# Side-chain replacements in a minibinder against a LytTR family regulator

A phenylalanine at the end of a helix marks the site studied here, on a LytTR family transcriptional regulator from Gramella crocea. Nearby loops, helices and strands complete the surface, which faces two helices of a 75-residue minibinder.

Target sequence: MVTSTIIHSSMERKEELASRIQMFFPQITISDFEFSREEIHNIIKFQKLQLLFIDASIPDLNYNILLSDLFKEKCEVILITKANNSDNKYCTHFGVSGLIYLPINTANIVVTIRTILQKINLLNSKLFVKEIEKASATENIVGIPTLSGIEYINTRNIIRCEGLQKCSRVITVDRKNIISSYSIGNFSELLKPYGFELVHRSHLINLAKVIRYSREGFIYLTDNSRVPLARRKKTEFLGLWSCL

Starting binder sequence: GKEELLEEIMENAGRLSRRWWAAYYRAVAEGSEEGEREVARLSEIYDRLIEILLALEFEIMSLEEIRRALRELFG

Computed backbone of the complex, before any changes:
Amino acid sequence: MVTSTIIHSSMERKEELASRIQMFFPQITISDFEFSREEIHNIIKFQKLQLLFIDASIPDLNYNILLSDLFKEKCEVILITKANNSDNKYCTHFGVSGLIYLPINTANIVVTIRTILQKINLLNSKLFVKEIEKASATENIVGIPTLSGIEYINTRNIIRCEGLQKCSRVITVDRKNIISSYSIGNFSELLKPYGFELVHRSHLINLAKVIRYSREGFIYLTDNSRVPLARRKKTEFLGLWSCL
Amino acid sequence: GKEELLEEIMENAGRLSRRWWAAYYRAVAEGSEEGEREVARLSEIYDRLIEILLALEFEIMSLEEIRRALRELFG
């Protein structure tokens, strides 16, 4: 069971979201608490939450403090925001694990939550091999947060991710350059079940897209790019590559 | 068409949710091994239903293929 709660000013929206989430993820327990603003700041002290759904536009809430505290407690956070709300600066905060848009889109909810549950399983993971072999046409679709919203992409089309200072670049087979608010570390956790490996501090690669490895320490990919392999990663990479 | 299939998926998800909770209660509150097996079985059905939903929403499968998949899962 995954413990969670929803913080939203509209009871109607809260109930609608809870119903939709529980239709597809009955293993998520949604506690029903009425919170004052002061009580929201104390939620960590009174509840052992693994997952928090919170409205991104609650007046007078210090999101920076709340998100940082939730991150330290290893609580995954999903912000609830309007699809066209470009003004929400917290959507790119390091403590935010996902976005759910209003009006409700079931695919957005399902992909976002499935991704977070897979991440939670990895943190408890004795089943790393099982997660890599979990492949179907739709199970390879992930949601990627961008400045314009969530872009849904098939992970088989992703060649590599490159870390930038505050974001990441996703390179795909159609050569589309997707800029995401996720860090390279976030992408490493997200994509690990799909056969991706962090081979350098700023390079995450799809093992299925590797053409060859050179003795000089470069990995060559299907887009004709080459990426450096960190020396500490060499043994792990060669072991994973030989198993494909 | 698509709206009709989405409603069918939602109705089935709702029915599965109630069955999942009933099985989970037996597994956890009563220590039932049969309840544990039923939770696992229903969870597998959920995984397939989610796959069908996403195939419909992202147009990976035709409407006819979606209808066939739903019949095979629930029919």

All structures and changes in binding come from computational prediction, with no laboratory measurement. Each round modifies the best design so far and is compared with it. Replaced residues always belong to the binder, and the partners they contact belong to the target.

## Round 1: N12H, W21Q, L53F, M61E

Leu53, on the second helix, rests against the target's Phe24 and Val110, and Trp21, on the first, against Met1. Asn12 and Met61 have no stable partners. The replacements are predicted to boost binding and are all kept.

Phe53 retains the leucine's partners and adds Thr106 and Ala107, while the binder's Leu54 gains Val110. Gln21 leaves Met1, and His12 and Glu61 make no lasting contact. Broader coverage by the ring is a plausible cause, though its share is not isolated.

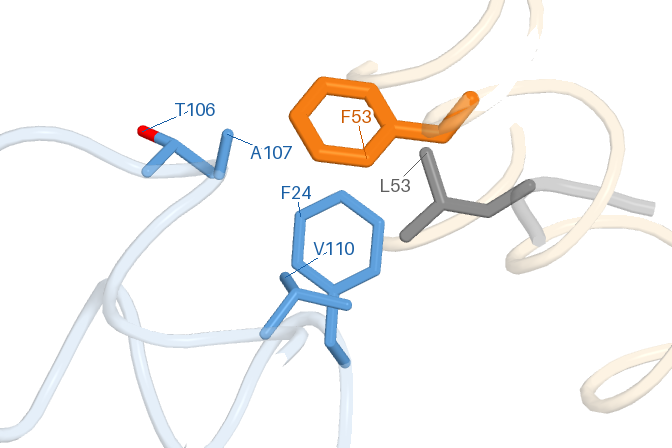
L53F beside Phe24, Thr106, Ala107 and Val110, with the old side chain gray, the new one orange and target residues blue. Each close-up shows one of several predicted models, with close polar atoms joined by dashes; the text counts only contacts that most of the models share.

## Round 2: S17N, I50Y, E51Y

Ser17, on the first helix, hydrogen-bonds to the backbone of the target's Gln22. On the second, Ile50 contacts Phe25 and Arg114, and Glu51 grazes Arg114. Predicted affinity decreases sharply, and the variant is dropped.

No reliable binding arrangement emerges. Adjacent tyrosines may be too bulky here.

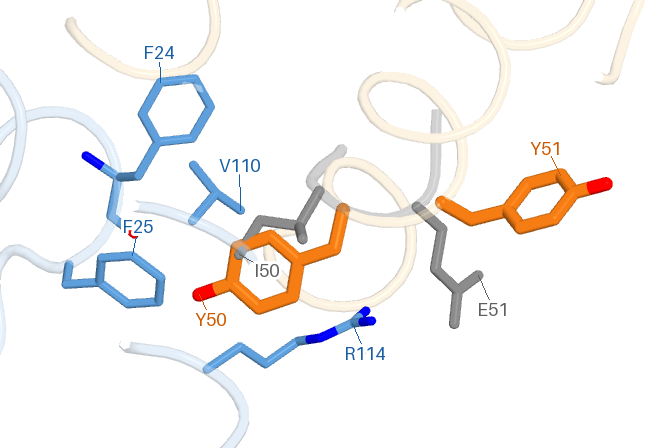
I50Y and E51Y near the target's Phe24, Phe25, Val110 and Arg114.

## Round 3: Y24K

The binder's Tyr24, on the first helix, lies against the target's Met1. The lysine variant is predicted to bind better and becomes the best design so far.

Lys24 also touches Met1, so a ring appears unnecessary. The contacts do not explain the gain.

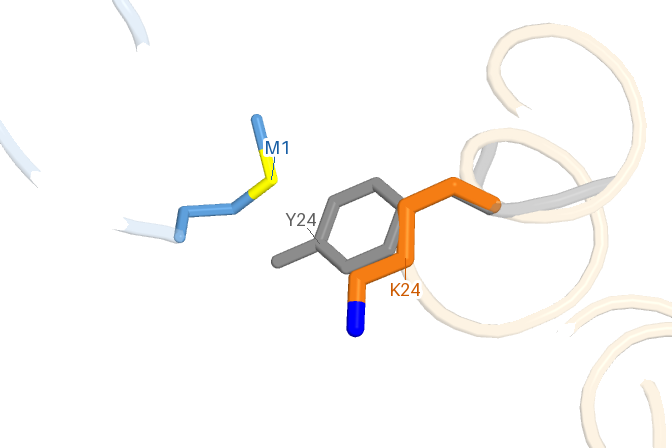
Y24K beside the target's Met1.

## Round 4: A55L

Ala55, on the second helix, only brushes the target's Thr138. Leucine is predicted to diminish binding greatly, so alanine stays.

Leu55 finds no stable partner. The binder's Phe53 loses Phe24, Leu54 loses Thr138, and Glu51 moves away from Glu139. The added bulk may disturb how the helix sits.

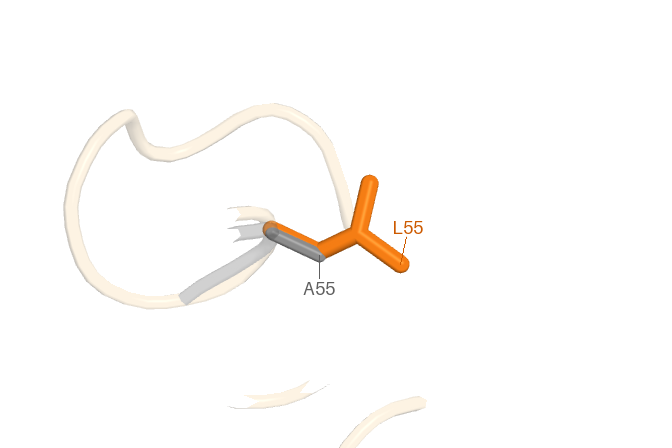
A55L, with no target residue close enough to be drawn.

## Round 5: F53K

Phe53 covers the target's Phe24, Thr106, Ala107 and Val110. With lysine, predicted affinity decreases steeply, and phenylalanine is retained.

The binder cannot be placed with confidence. Lysine probably fails because it trades a broad nonpolar face for a charge that this patch cannot compensate.

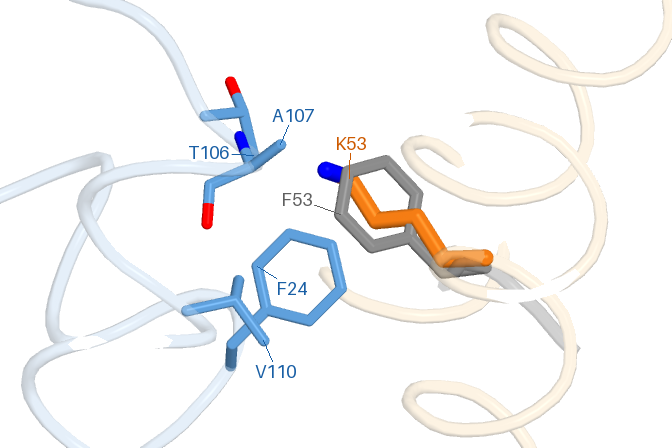
F53K near the target's Phe24, Thr106, Ala107 and Val110.

## Round 6: M10F, S17A, Y46R

Met10, on the first helix, contacts the target's Arg20, Met23 and Phe24. Ser17 bonds to the Gln22 backbone and touches Met23. Tyr46, on the second helix, bonds to the Met23 backbone and lies against Met23, Phe24 and Pro26. Predicted affinity increases, and all three replacements carry forward.

Phe10 keeps Met23 and Phe24 and exchanges Arg20 for Thr106, while the binder's Phe53 leaves Phe24. Ala17 nestles against Met23 and Pro26, and Arg46 hydrogen-bonds to Gln27. Better nonpolar packing may outweigh the lost backbone bonds, but no replacement can be credited alone.

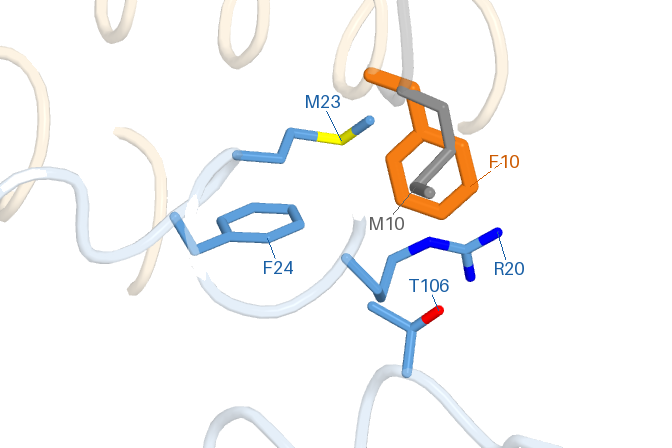
M10F beside the target's Arg20, Met23, Phe24 and Thr106.

## Round 7: D47S, L54A, I60T

Leu54 spans the target's Ala107, Val110, Val111 and Thr138. Ile60, in a loop, skims Ala137, Thr138 and Ile141, and Asp47 has no regular partner. The variant is predicted to bind far worse and is set aside.

Its placement is uncertain. Shortening Leu54 probably leaves a hydrophobic gap.

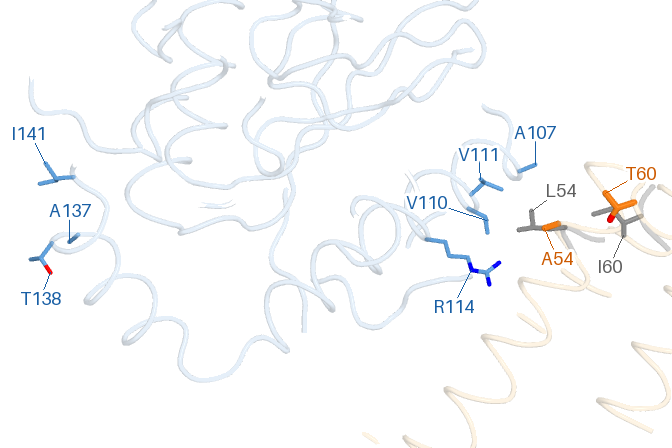
L54A and I60T near the target's Ala107, Val110, Val111, Thr138 and Ile141.

## Round 8: F10L, E51K, F53P, I60Q

Phe10 contacts the target's Met23, Phe24 and Thr106, and Phe53 covers Thr106, Ala107 and Val110. Glu51 touches Ser136 near the like-charged Glu139, and Ile60 remains peripheral. The set is predicted to diminish binding severely and is discarded.

The binder shifts. Leu10 exchanges Thr106 for Arg20, Pro53 touches Phe24 and Thr106, and Lys51 and Gln60 lack stable partners. The binder's Ile50 loses Phe25, and its Phe58 loses Val111. Proline may distort the second helix.

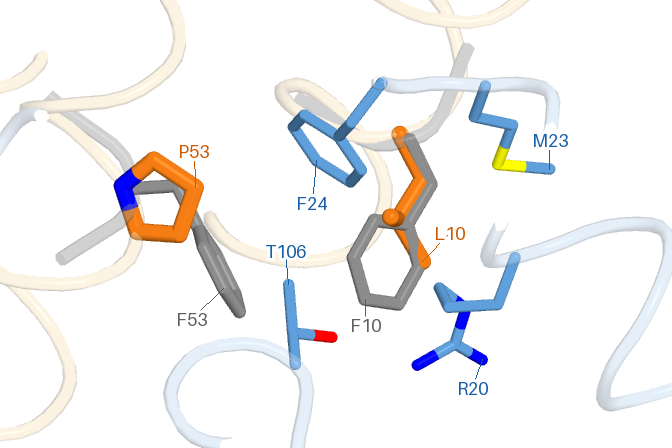
F10L and F53P near the target's Arg20, Met23, Phe24 and Thr106.

## Round 9: A17S, W20R, I50L

Trp20, on the first helix, covers the target's Met1, Pro26 and Gln27. Ala17 touches Met23 and Pro26, and Ile50 meets Phe25. A large decrease in affinity is predicted, so none is kept.

No dependable complex results. Losing the flat indole over Pro26 is a plausible cause, although the other replacements may contribute.

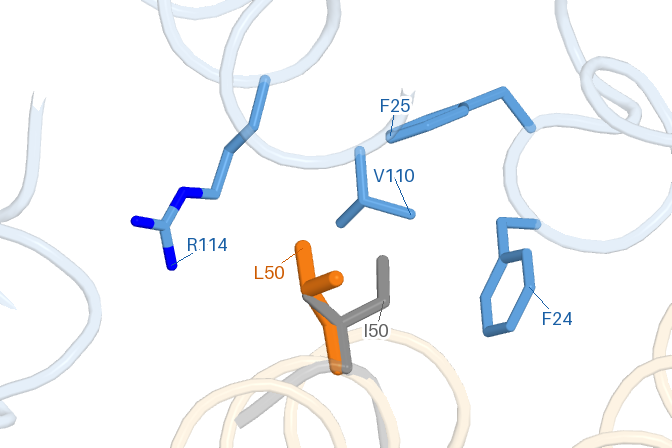
I50L near the target's Phe24, Phe25, Val110 and Arg114.

## Round 10: E51R, L54E, F58R

Phe58 lies against the target's Val111, Ile141 and Tyr152, beside the patch covered by Leu54. Glu51 sits by Ser136 and Glu139. This variant is predicted to bind much worse and is dropped.

The prediction settles on no clear arrangement. Charges at 54 and 58 would probably be costly to bury against these largely nonpolar partners.

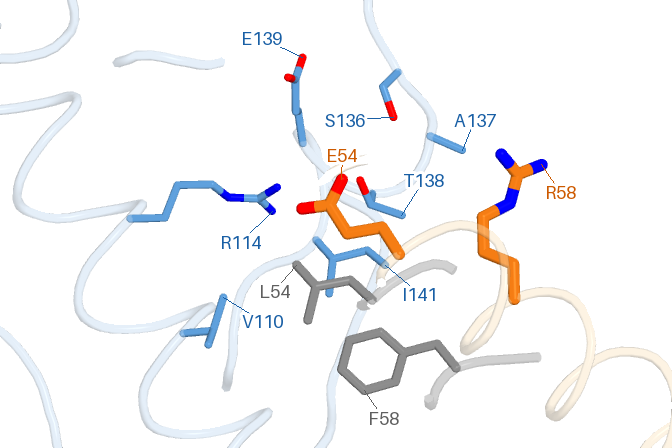
L54E and F58R near the target's Val110, Arg114, Thr138, Glu139 and Ile141.

## Round 11: A13G, F53R, I60A

Ala13, on the first helix, fits against the target's Met23 and Phe24. Phe53 covers the Val110 patch, and Ile60 grazes Ile141 and its neighbors. Predicted affinity decreases greatly, leaving the best design so far unchanged.

The binding position is unresolved. Arginine probably shares lysine's difficulty at 53, and glycine may loosen the first helix.

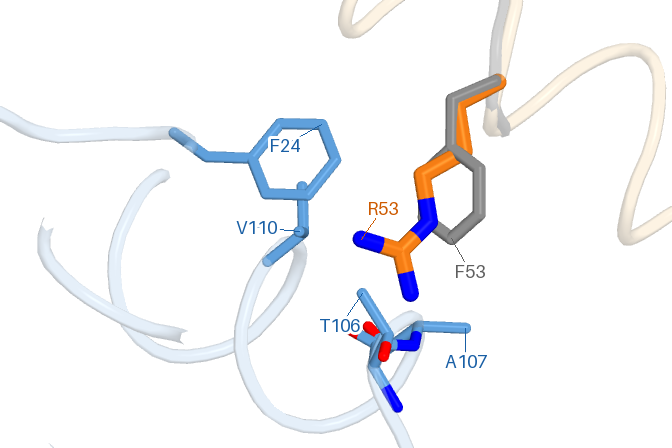
F53R near the target's Phe24, Thr106, Ala107 and Val110.

## Round 12: A17S, E51D, F53L

Ala17 contacts the target's Met23 and Pro26, Glu51 touches Ser136, and Phe53 covers Thr106, Ala107 and Val110. The replacements are predicted to diminish binding and are not adopted.

Ser17 regains the Gln22 backbone bond, and Asp51 forms a salt bridge with Arg114. The binder's Arg46 adds a bond to the Phe24 backbone, and Ile50 gains Val110. Leu53 touches Phe24 and Val110 but gives up Thr106 and Ala107, a loss that the added contacts may not repay.

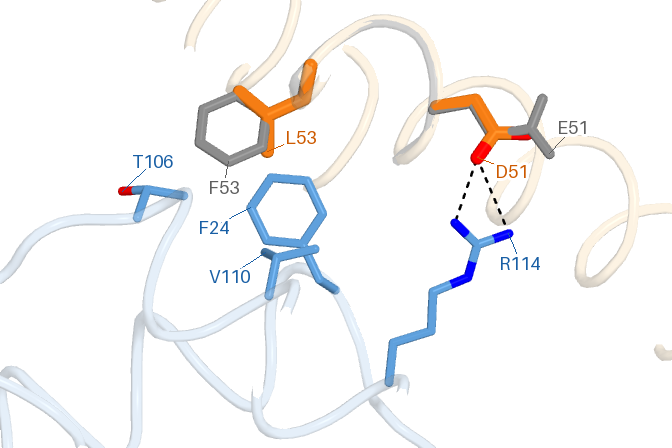
E51D and F53L near the target's Phe24, Thr106, Val110 and Arg114.

## Round 13: V28T

Val28, on the first helix, makes no lasting contact with the target. Predicted binding is essentially unchanged, and valine stays.

Thr28 is equally uninvolved, which probably explains the neutral result.

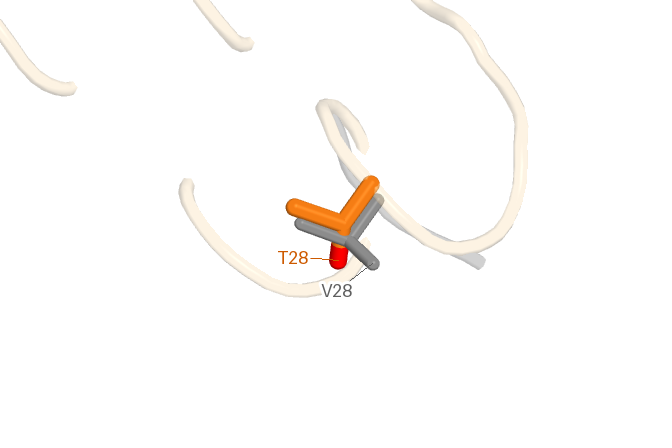
V28T, with no target residue within drawing range.

## Round 14: A13M, I50P, F53V, I60W

Ala13 meets the target's Met23 and Phe24, Ile50 meets Phe25, Phe53 covers the Val110 patch, and Ile60 skims Ile141 and its neighbors. The variant is predicted to bind far worse and is discarded.

It has no well-defined placement. Proline may break the second helix, while methionine may crowd position 13 and valine underfill 53.

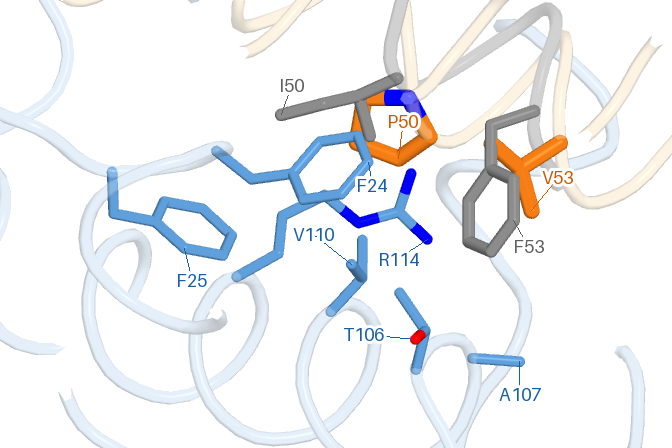
I50P and F53V near the target's Phe24, Phe25, Thr106, Ala107 and Val110.

## Round 15: I50W, F53W, A55H

Along the second helix, Ile50 touches the target's Phe25, Phe53 covers the Val110 patch, and Ala55 brushes Thr138. Predicted affinity decreases sharply, so the existing residues remain.

No convincing complex forms. Every replacement adds bulk, which may hold the helix off the target.

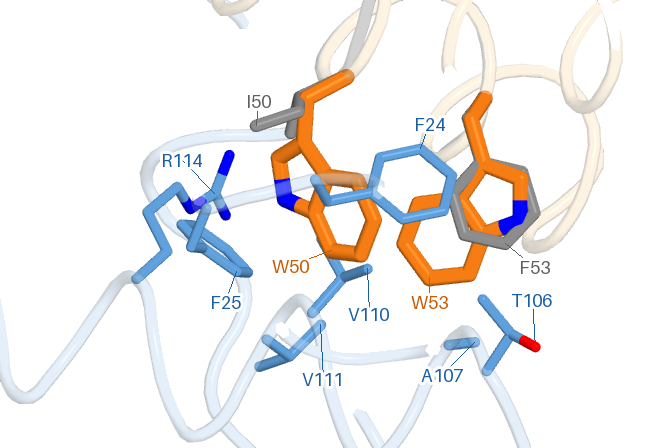
F53W and I50W near the target's Phe24, Phe25, Val110, Val111 and Arg114.

## Round 16: Q21H, R46W, E51K, F53W

Gln21 now touches the target's Pro26, and Arg46 bonds to Gln27. Glu51 lies by Ser136 and Glu139, and Phe53 covers the Val110 patch. The combination is predicted to diminish binding greatly and is dropped.

Placement is again unreliable. Tryptophan may be too large at 53, though it is never tested alone.

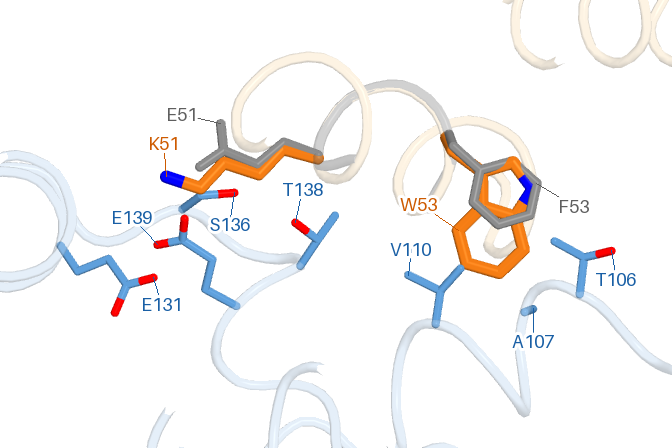
F53W and E51K near the target's Thr106, Ala107, Val110, Ser136 and Glu139.

## Round 17: A13E, E44D, R46K

Ala13 rests on the target's Met23 and Phe24, Arg46 bonds to Gln27, and Glu44 has no stable partner. The variant is predicted to bind worse and is not kept.

Glu13 keeps the alanine's partners, probably at the cost of burying a charge, and Asp44 stays free. Lys46 leaves Gln27, bonds to the Met23 backbone and touches Phe24 and Pro26. The binder's Asp47 gains a salt bridge with Arg114, but Leu54 loses Thr138 and Phe58 loses Ile141.

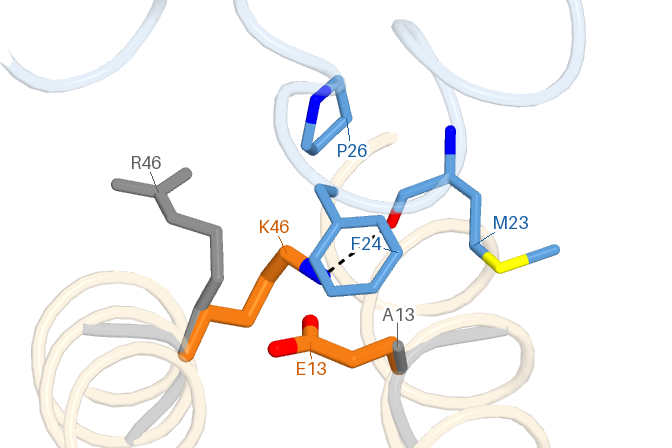
R46K and A13E near the target's Met23, Phe24 and Pro26.

## Round 18: A13L

Ala13 sits against the target's Met23 and Phe24. With leucine, predicted affinity decreases, and alanine is retained.

Leu13 has the same partners, while the binder's Arg46 and Phe53 both gain contact with Phe24. These contacts do not explain the decline, though the space may simply suit a methyl group better.

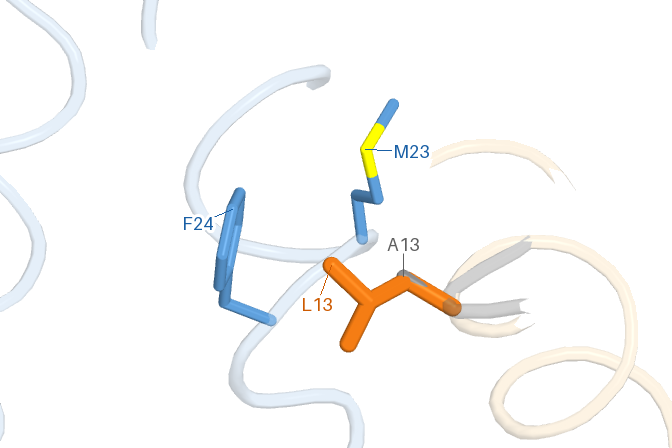
A13L beside the target's Met23 and Phe24.

## The final design and what the target favors

The best design overall comes from round 6 and carries M10F, N12H, S17A, W21Q, Y24K, Y46R, L53F and M61E. It has a confidently modelled interface and is predicted to bind far better than the starting design.

Final binder sequence: GKEELLEEIFEHAGRLARRWQAAKYRAVAEGSEEGEREVARLSEIRDRLIEIFLALEFEIESLEEIRRALRELFG

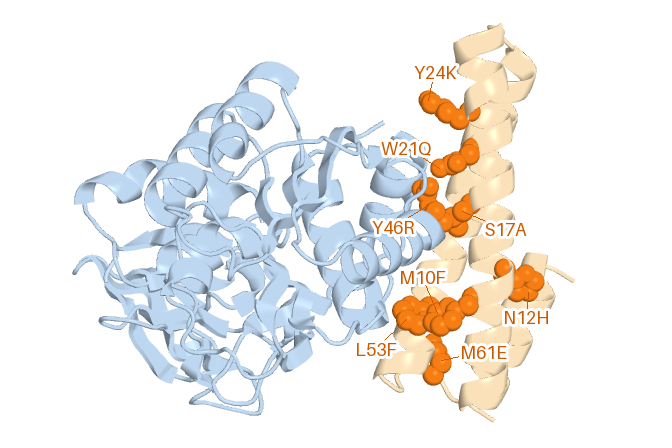
The final complex, with the target pale blue, the binder pale orange and side chains that differ from the start as orange spheres.

The predictions favor a largely nonpolar interface with closely matched side-chain sizes. On the binder's first helix, Phe10 and the small Ala13 meet the target's Met23 and Phe24, Ala17 and Trp20 flank Pro26, and lysine is preferred to tyrosine beside Met1. On the second, Arg46 bonds to Gln27, Ile50 meets Phe25, Phe53 and Leu54 cover the patch around Ala107 and Val110, and Phe58 reaches Val111, Ile141 and Tyr152.

Single replacements argue against lysine at binder position 53 and leucine at 13 or 55. Combined replacements suggest, less firmly, avoiding charges at 13, 20, 54 and 58, proline in the second helix, and larger rings at 50 and 53. Both variants that add a salt bridge to the target's Arg114 are predicted to bind worse, so the predictions appear to favor preserving the nonpolar fit over adding polar contacts.